# Fitting an antibody Fv to a bacterial HicB-like antitoxin

This site asks a binder to handle several kinds of chemistry at once. Strands and a loop offer aromatic rings and backbone groups that need well-placed partners, while an adjoining helical surface mixes nonpolar patches with glutamates. The target is a bacterial HicB-like antitoxin domain-containing protein, possibly represented here by a single domain. All structures and binding effects below are computed, and however plausible, none is measured.

Target sequence: MAEKSFIDRTQGGVYSLDMKVHSYTVQIEPVAEGGYWSRVPALSGCFSQGETIEETIANTKEAIELYLEGLAAEKEDIPEESDGVVSVRIPVSL

Starting Fv: VH: EVQLVESGGGLVQPGGSLRLSCEASEIILRSYDMNWVRQAPGKGLEWVSIINETNAKRYADSVKGRFTISRDNSKNTMYLQMNSLRAEDTAVYYCARIQLPPKHGFWGQGTLVTVSS VL: QSVLTQPPSVSAAPGQKVTISCSGSSSKYEDASISWYQQLPGTAPKLLIYDNDKLSSGIPDRFSGSKSGTSATLGITGLQTGDEADYYCGTYDDYEAKEVFGGGTKLTVL

Predicted complex (target, then binder):
Amino acid sequence: MAEKSFIDRTQGGVYSLDMKVHSYTVQIEPVAEGGYWSRVPALSGCFSQGETIEETIANTKEAIELYLEGLAAEKEDIPEESDGVVSVRIPVSL
Amino acid sequence: EVQLVESGGGLVQPGGSLRLSCEASEIILRSYDMNWVRQAPGKGLEWVSIINETNAKRYADSVKGRFTISRDNSKNTMYLQMNSLRAEDTAVYYCARIQLPPKHGFWGQGTLVTVSS
Amino acid sequence: QSVLTQPPSVSAAPGQKVTISCSGSSSKYEDASISWYQQLPGTAPKLLIYDNDKLSSGIPDRFSGSKSGTSATLGITGLQTGDEADYYCGTYDDYEAKEVFGGGTKLTVL
């Protein structure tokens, strides 16, 4: 585990730490060659992969963390996802 | 100064293999998404492959199954293993940092691959 | 076939202004972040503009970028003979997880 943003009530922790929880929708799709890949619609260019859905979720969390760390290091604004985003699959007959 | 130096290009017969290298200085490749982009003689830029910080990889349809991107962090070097080469793979191959953040985009000088009998 | 369409060539005299267009083939490019690259003869591409209109470090402000909908434009004022190059637009396609480039525009300074 990369220690990051651990609870720190003093300056000098990671801490900034004051940890806003950012939540992002992740879309995961199978790859024809096997396994899965992911993308994060709110974070252009953020993607990952894994052999299982569970591995892909974990790797995508890491990819998101690295993405946001990169934005913060460059003093860029963090893109936010709209609250209450819902994704549904609606069957229809034609 | 950031430098990306490609090597390993050359003349190879159709069906052959070649491994390209991209050695970086002044940046740590593992910290960035890194790309291969190629340019056939007299043609435009064509994206080939990407490896991201989590070691996830994507490939252009034209090279899937034949090319493999990889990275050796101890050597700060990215590779492109090219198998089953075809004439249409003839191009200058660039390694490039393009995304994340795009303002730091930087390209190497390129290495020429010629696939010919 | 390029999903970003550029004119094959443009020309103008030294000191003049020129624009180079880059048109996306799909509404999915309405929110795209367009970059522009200069490729001088015999050299690697060099970033000019990122995020549609932001100037890369060290690039003179004679270069500018803009975007409206799926159409982006590179502007160059005060043309110099050293601006003679190929120019590419590019963007990340989130739906296919790949970079895409326009077909390129050859600028001739006459």

H: and L: mark the antibody's heavy and light chains, and unprefixed residues belong to the target. Numbering runs sequentially along each chain. The parent is the best design so far.

## Design 1: H:E53Q and H:L100H

H:Glu53 in CDR-H2 rests against Leu66, and H:Leu100 in CDR-H3 against Tyr67. The double substitution is predicted to be neutral with respect to affinity, so the parent stays. Glutamine and histidine keep the same partners, apparently replacing the old contacts without adding to them.

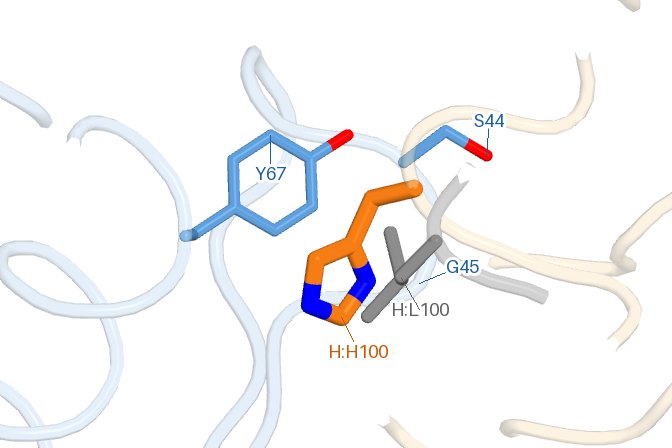
H:L100H near Ser44, Gly45 and Tyr67, with the old side chain gray, the new one orange and target residues blue. In every panel, a dashed line is a polar contact in that particular model; the text goes by what most predictions agree on, which may be fewer bonds.

## Design 2: L:Y92W

L:Tyr92 in CDR-L3 lies against Gly45. Seemingly, the variant's predicted affinity is the same as the parent's, and the change is not kept. The larger ring also reaches Phe47, and new polar contacts to Glu76 appear elsewhere. Why these bring no benefit is unclear.

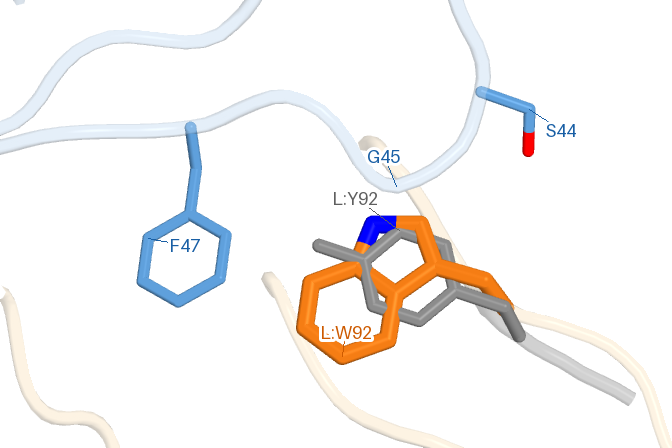
L:Y92W beside Ser44, Gly45 and Phe47.

## Design 3: H:N52K and H:L100I

H:Asn52 touches Phe47 and hydrogen-bonds to its backbone, while H:Leu100 meets Tyr67. The variant is predicted to bind far worse and is dropped. It has no reliable modelled placement on the target. A long, charged lysine may fit poorly against the strand, but the isoleucine could also contribute.

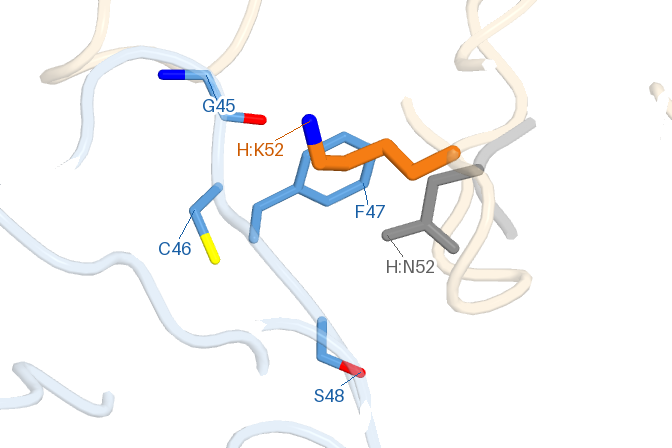
H:N52K near Gly45, Cys46, Phe47 and Ser48, with the variant laid onto the parent's pose.

## Design 4: H:D33N and H:N52S

H:Asp33 in CDR-H1 only grazes Gly45, and H:Asn52 bonds to the Phe47 backbone. The pair enhances predicted affinity and becomes the parent. H:Asn33 hydrogen-bonds to the Gly45 backbone, while H:Ser52 gives up the old bond but still touches Phe47. H:Leu100 gains contact with Gly45, and L:Ala97 with Phe47. An amide can donate a bond to a backbone carbonyl where a carboxylate cannot, and the smaller serine may allow a closer fit. Their separate contributions are unknown.

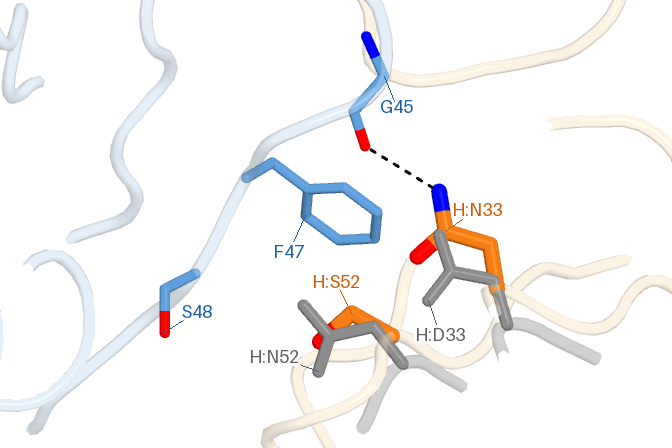
H:D33N and H:N52S beside Gly45, Phe47 and Ser48.

## Design 5: H:S52W and H:K103R

H:Ser52 touches Phe47, and H:Lys103 in CDR-H3 forms a salt bridge with Glu76. The variant's modelled affinity is lower than the parent's, so it is set aside. Arginine keeps the bridge, and tryptophan meets Phe47 and bonds to the Gly45 backbone. However, H:Asn33 loses its bond to Gly45, H:Thr54 its bond to Ser48, and H:Ile50 its contact with Phe47. The bulky ring probably displaces its neighbours, though it is not tested alone.

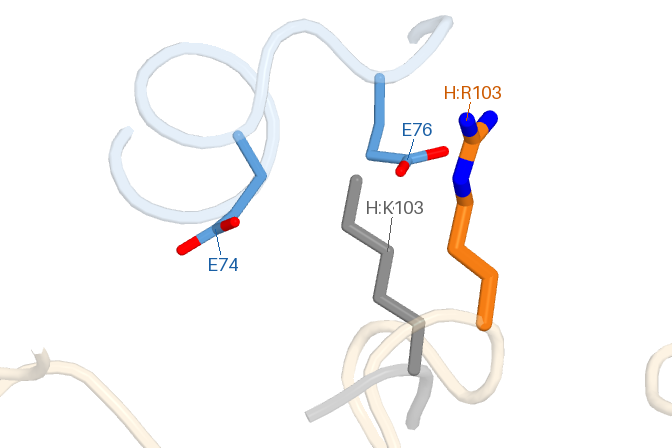
H:K103R near Glu74 and Glu76.

## Design 6: H:N33Q and L:Y92I

H:Asn33 bonds to the Gly45 backbone, and L:Tyr92 covers the same glycine. This variant is expected to bind worse and is not kept. Both replacements retain those contacts, while H:His104 loses a hydrogen bond to Glu74. The longer amide or the missing ring may loosen the fit, but the contacts do not settle which.

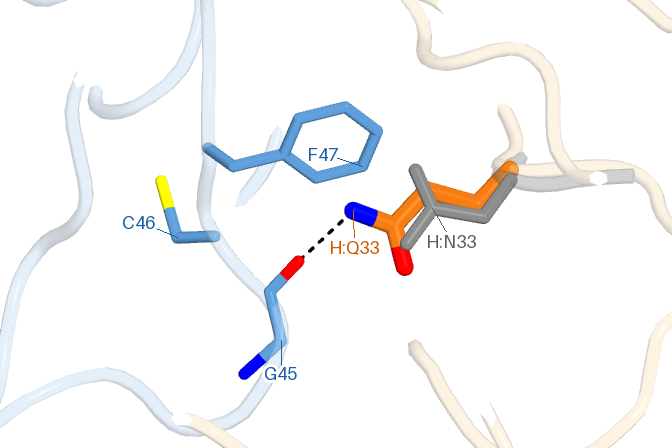
H:N33Q beside Gly45, Cys46 and Phe47.

## Design 7: H:N33Y and H:N55Q

H:Asn33 holds the Gly45 backbone, while H:Asn55 in CDR-H2 just brushes Gln49. The substitutions reduce predicted affinity, and the parent stands. H:Tyr33 touches Phe47 and bonds to its backbone instead, and the H:Gln55 backbone bonds to Gln49. H:Thr54 loses Ala63 and L:Ala97 loses Phe47, while CDR-H3 gains helix contacts. The larger side chains may shift the Fv into a less favorable position.

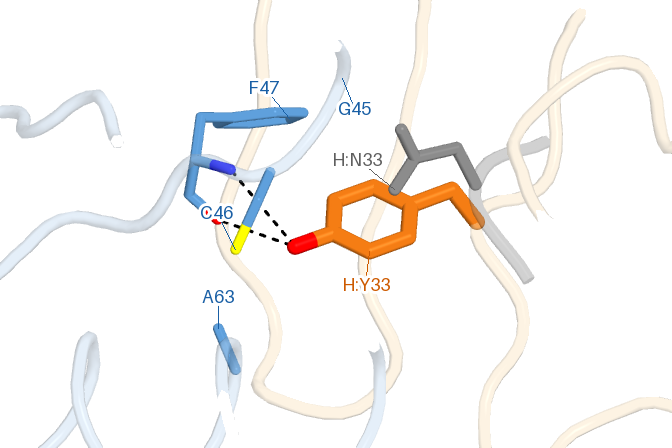
H:N33Y near Gly45, Cys46, Phe47 and Ala63.

## Design 8: H:E53Q and H:K103E

H:Glu53 contacts Leu66, and H:Lys103 pairs with Glu76. Predicted affinity appears to match the parent's, and neither change is kept. Glutamine stays on Leu66, while H:Glu103 puts a negative charge beside Glu76. The salt bridge may be worth little, perhaps because water screens it, or the glutamine may offset its loss.

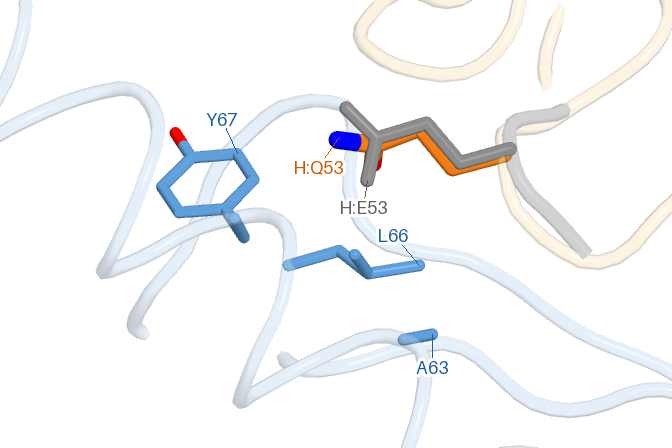
H:E53Q near Ala63, Leu66 and Tyr67.

## Design 9: L:Y92V and L:Y95F

In CDR-L3, L:Tyr92 lies on Gly45 and L:Tyr95 on Arg39. The variant is predicted to bind worse and is discarded. Phenylalanine keeps Arg39, but valine scarcely reaches Ser44 and Gly45. CDR-H3 loses contacts with Gly45, Glu74 and Glu76, although it gains Leu71 and L:Lys54 bridges to Glu76. Together with design 6, this suggests that glycine's flat surface suits a ring better than a short, branched side chain.

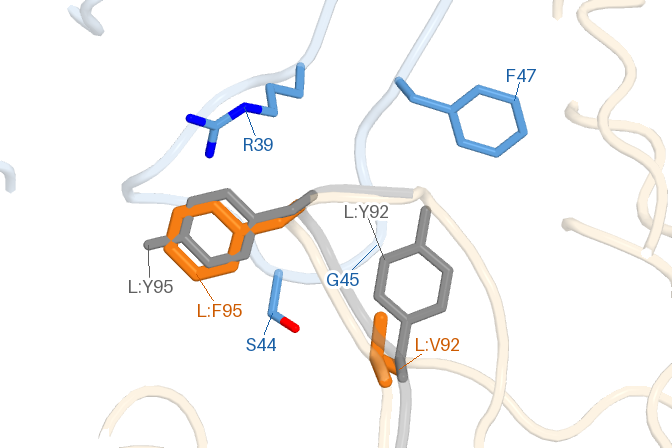
L:Y92V and L:Y95F beside Arg39, Ser44, Gly45 and Phe47.

## Design 10: H:L100H and L:I34V

H:Leu100 touches Gly45 and Tyr67, whereas L:Ile34 in CDR-L1 has no consistent target partner. The pair is computed to be neutral for affinity, so the parent remains. Histidine keeps only Tyr67, and valine likewise stays off the target. The imidazole seems an adequate substitute for leucine.

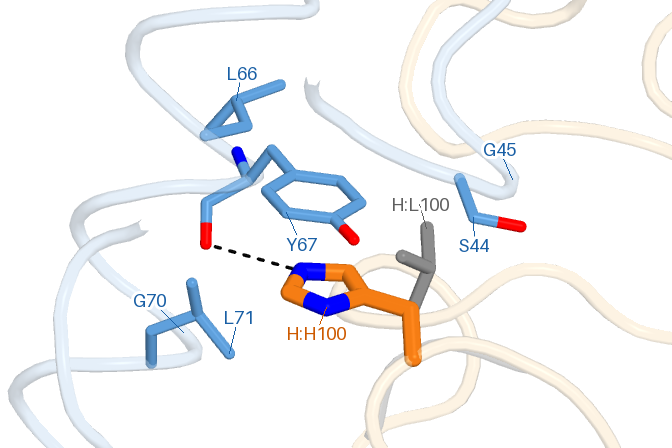
H:L100H near Ser44, Gly45, Leu66, Tyr67, Gly70 and Leu71.

## Design 11: H:E53Q and H:L100H

The changes of design 1 now meet a parent carrying H:Asn33 and H:Ser52. H:Glu53 touches Leu66, and H:Leu100 touches Gly45 and Tyr67. The variant's predicted affinity is higher, and it becomes the parent.

Both residues keep those partners and add backbone hydrogen bonds, H:Gln53 to Leu66 and H:His100 to Ser44 and Gly45. H:Tyr32 takes over from H:Pro101 against Glu74, and H:His104 moves its bond from Glu74 to Glu76. The changes from design 4 may position the new donors to reach the backbone. Neither gave a gain with other partners in designs 8 and 10, so the benefit seems to depend on the combination.

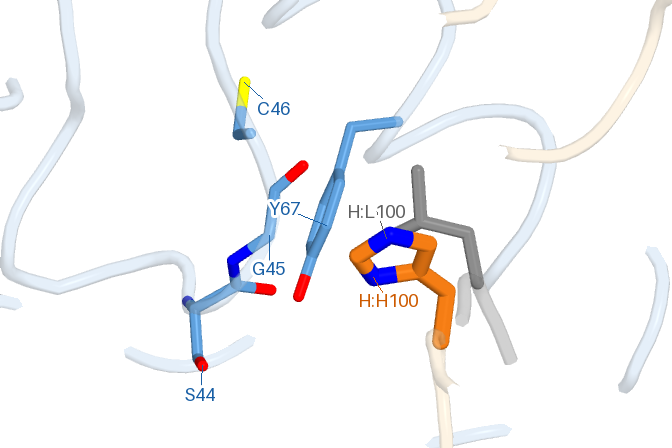
H:L100H beside Ser44, Gly45, Cys46 and Tyr67.

## Design 12: H:I50L and H:A56Y

In CDR-H2, H:Ile50 touches Phe47, and H:Ala56 nestles against Phe47, Ser48 and Gln49. The variant binds worse in the prediction and is dropped. Leucine retains Phe47, but tyrosine meets only Ser48 and Gln49, and the H:Lys57 backbone loses its bond to Gln49. The ring plausibly props the loop away from the strand, though leucine's share is unknown.

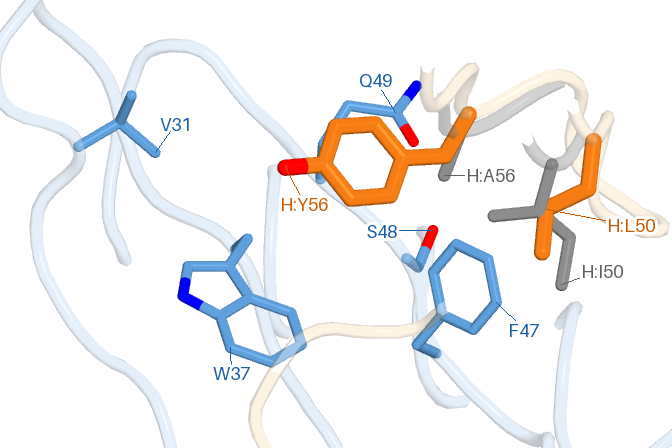
H:I50L and H:A56Y near Val31, Trp37, Phe47, Ser48 and Gln49.

## Design 13: H:A56M

The methyl group of H:Ala56 sits against Phe47, Ser48 and Gln49. The substitution greatly reduces predicted affinity and is rejected. Methionine keeps these partners and adds Trp37, but the bonds from H:Lys57 to Gln49 and H:Gln53 to Leu66 disappear. This single change supports the inference that bulk here pushes CDR-H2 out of place.

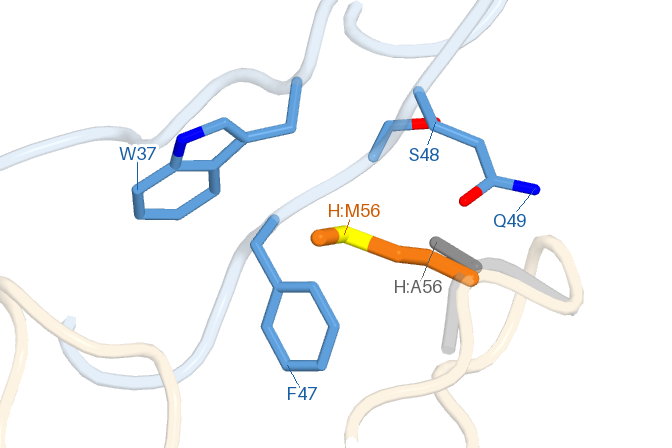
H:A56M beside Trp37, Phe47, Ser48 and Gln49.

## Design 14: L:Y95R

L:Tyr95 leans on Arg39. Modelled affinity is seemingly unchanged from the parent's, and tyrosine stays. The new arginine brings two positive charges close together, yet flexible side chains in water may accommodate this cheaply.

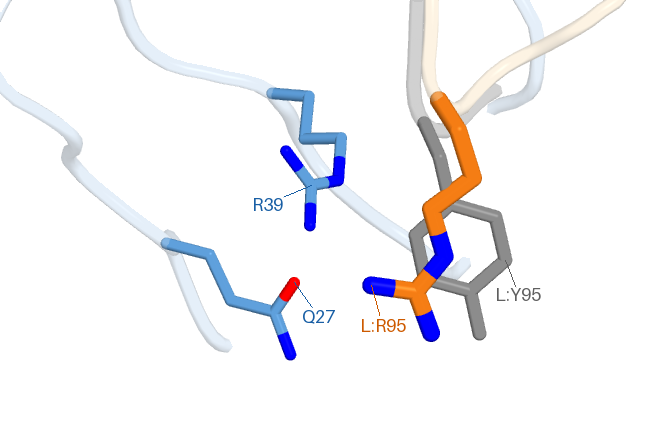
L:Y95R near Gln27 and Arg39.

## Design 15: H:S31L

H:Ser31 in CDR-H1 makes no lasting contact with the target. The variant is predicted to bind better and becomes the parent. Leucine settles against Glu69 and Gly70, where the absence of a glycine side chain leaves room on the helix. H:Arg30 gains a salt bridge to Glu69, H:Tyr32 reaches Gly70, and H:His104 lies against Glu76. The added coverage likely outweighs the loss of the H:Gln53 bond to Leu66.

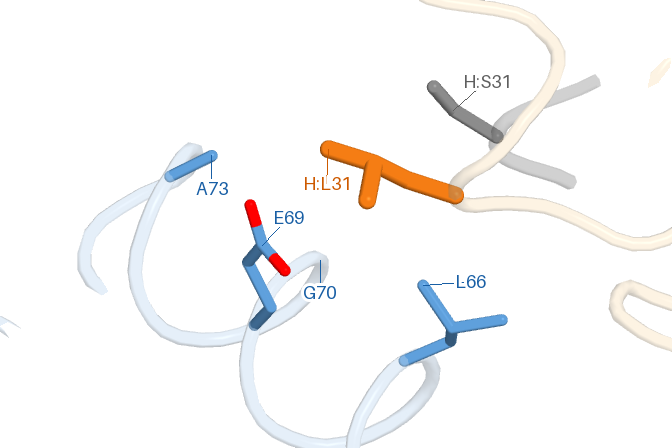
H:S31L near Leu66, Glu69, Gly70 and Ala73.

## Design 16: H:Y32F and L:Y92W

H:Tyr32 covers Gly70 and Glu74, and L:Tyr92 covers Gly45. The substitutions are predicted to leave affinity about level and are not kept. Phenylalanine preserves both contacts, suggesting that the hydroxyl is dispensable. Tryptophan adds Phe47, but L:Asp94 loses its bonds to Ser44 and Gly45, which may cancel any gain.

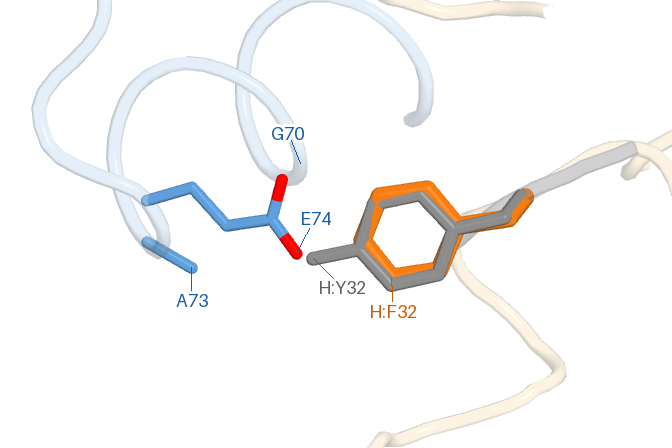
H:Y32F beside Gly70, Ala73 and Glu74.

## Design 17: L:Y92W and L:Y95S

L:Tyr92 contacts Gly45, and L:Tyr95 contacts Arg39. Compared with the parent, the variant's expected affinity is about the same, so the parent holds. Tryptophan again reaches Phe47, while serine only skims Trp37 and Arg39. L:Asp94 leaves Ser44 and Gly45 for a salt bridge and backbone bond to Arg39, apparently an even trade.

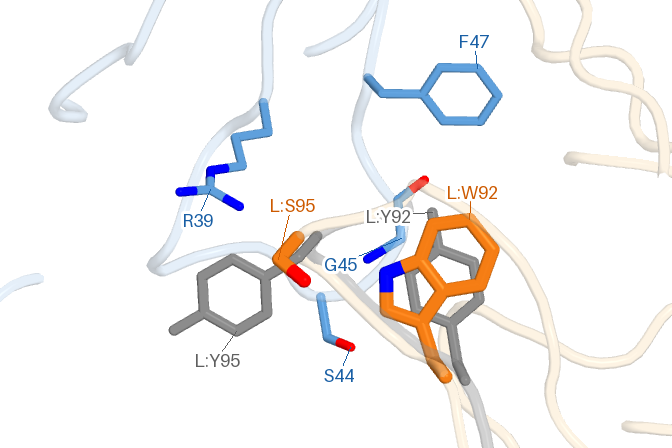
L:Y92W and L:Y95S near Arg39, Ser44, Gly45 and Phe47.

## The final design

Design 15 is the best overall, carrying H:S31L, H:D33N, H:N52S, H:E53Q and H:L100H. It is predicted to bind far better than the starting Fv, with a confidently modelled interface.

Final Fv: VH: EVQLVESGGGLVQPGGSLRLSCEASEIILRLYNMNWVRQAPGKGLEWVSIISQTNAKRYADSVKGRFTISRDNSKNTMYLQMNSLRAEDTAVYYCARIQHPPKHGFWGQGTLVTVSS VL: QSVLTQPPSVSAAPGQKVTISCSGSSSKYEDASISWYQQLPGTAPKLLIYDNDKLSSGIPDRFSGSKSGTSATLGITGLQTGDEADYYCGTYDDYEAKEVFGGGTKLTVL

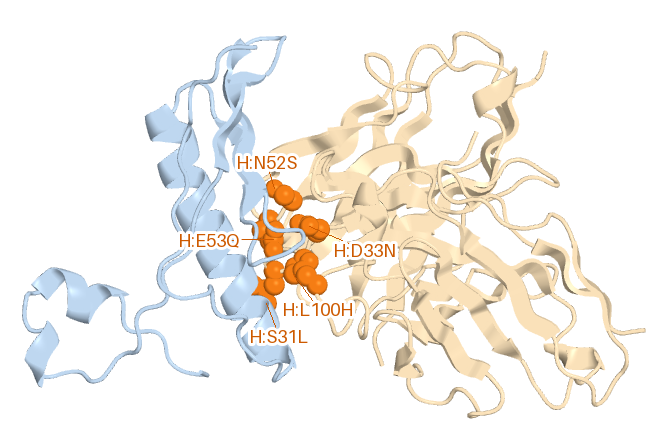
The whole final complex, with the target pale blue, the binder pale orange and side chains that differ from the start as orange spheres.

## What this target wants

Along Phe47, Ser48 and Gln49, the predictions favor a close-fitting CDR-H2. That means alanine at H:56 and a small residue at H:52, with H:Ile50 on Phe47 and H:Thr54 bonded to Ser48. At Gly45, they favor a short amide at H:33 and an aromatic ring at L:92, with L:Asp94 bonding to the same loop.

On the helical surface, they favor leucine at H:31 and a ring at H:32 over Gly70, with H:Arg30, H:Arg97 and H:His104 meeting Glu69, Glu74 and Glu76. H:Gln53 on Leu66 and H:His100 on Tyr67 help as a pair once H:Asn33 and H:Ser52 are present, although their backbone bonds do not persist in the final model. L:95 tolerates varied side chains, and the H:Lys103 salt bridge may be dispensable.

The clearest thing to avoid is bulk at H:56. Large residues at H:52 or H:33 and branched aliphatic ones at L:92 also look unfavorable, though each appears only alongside another change. Extra contacts seem to pay when they cover open surface without crowding the close fit along the strand.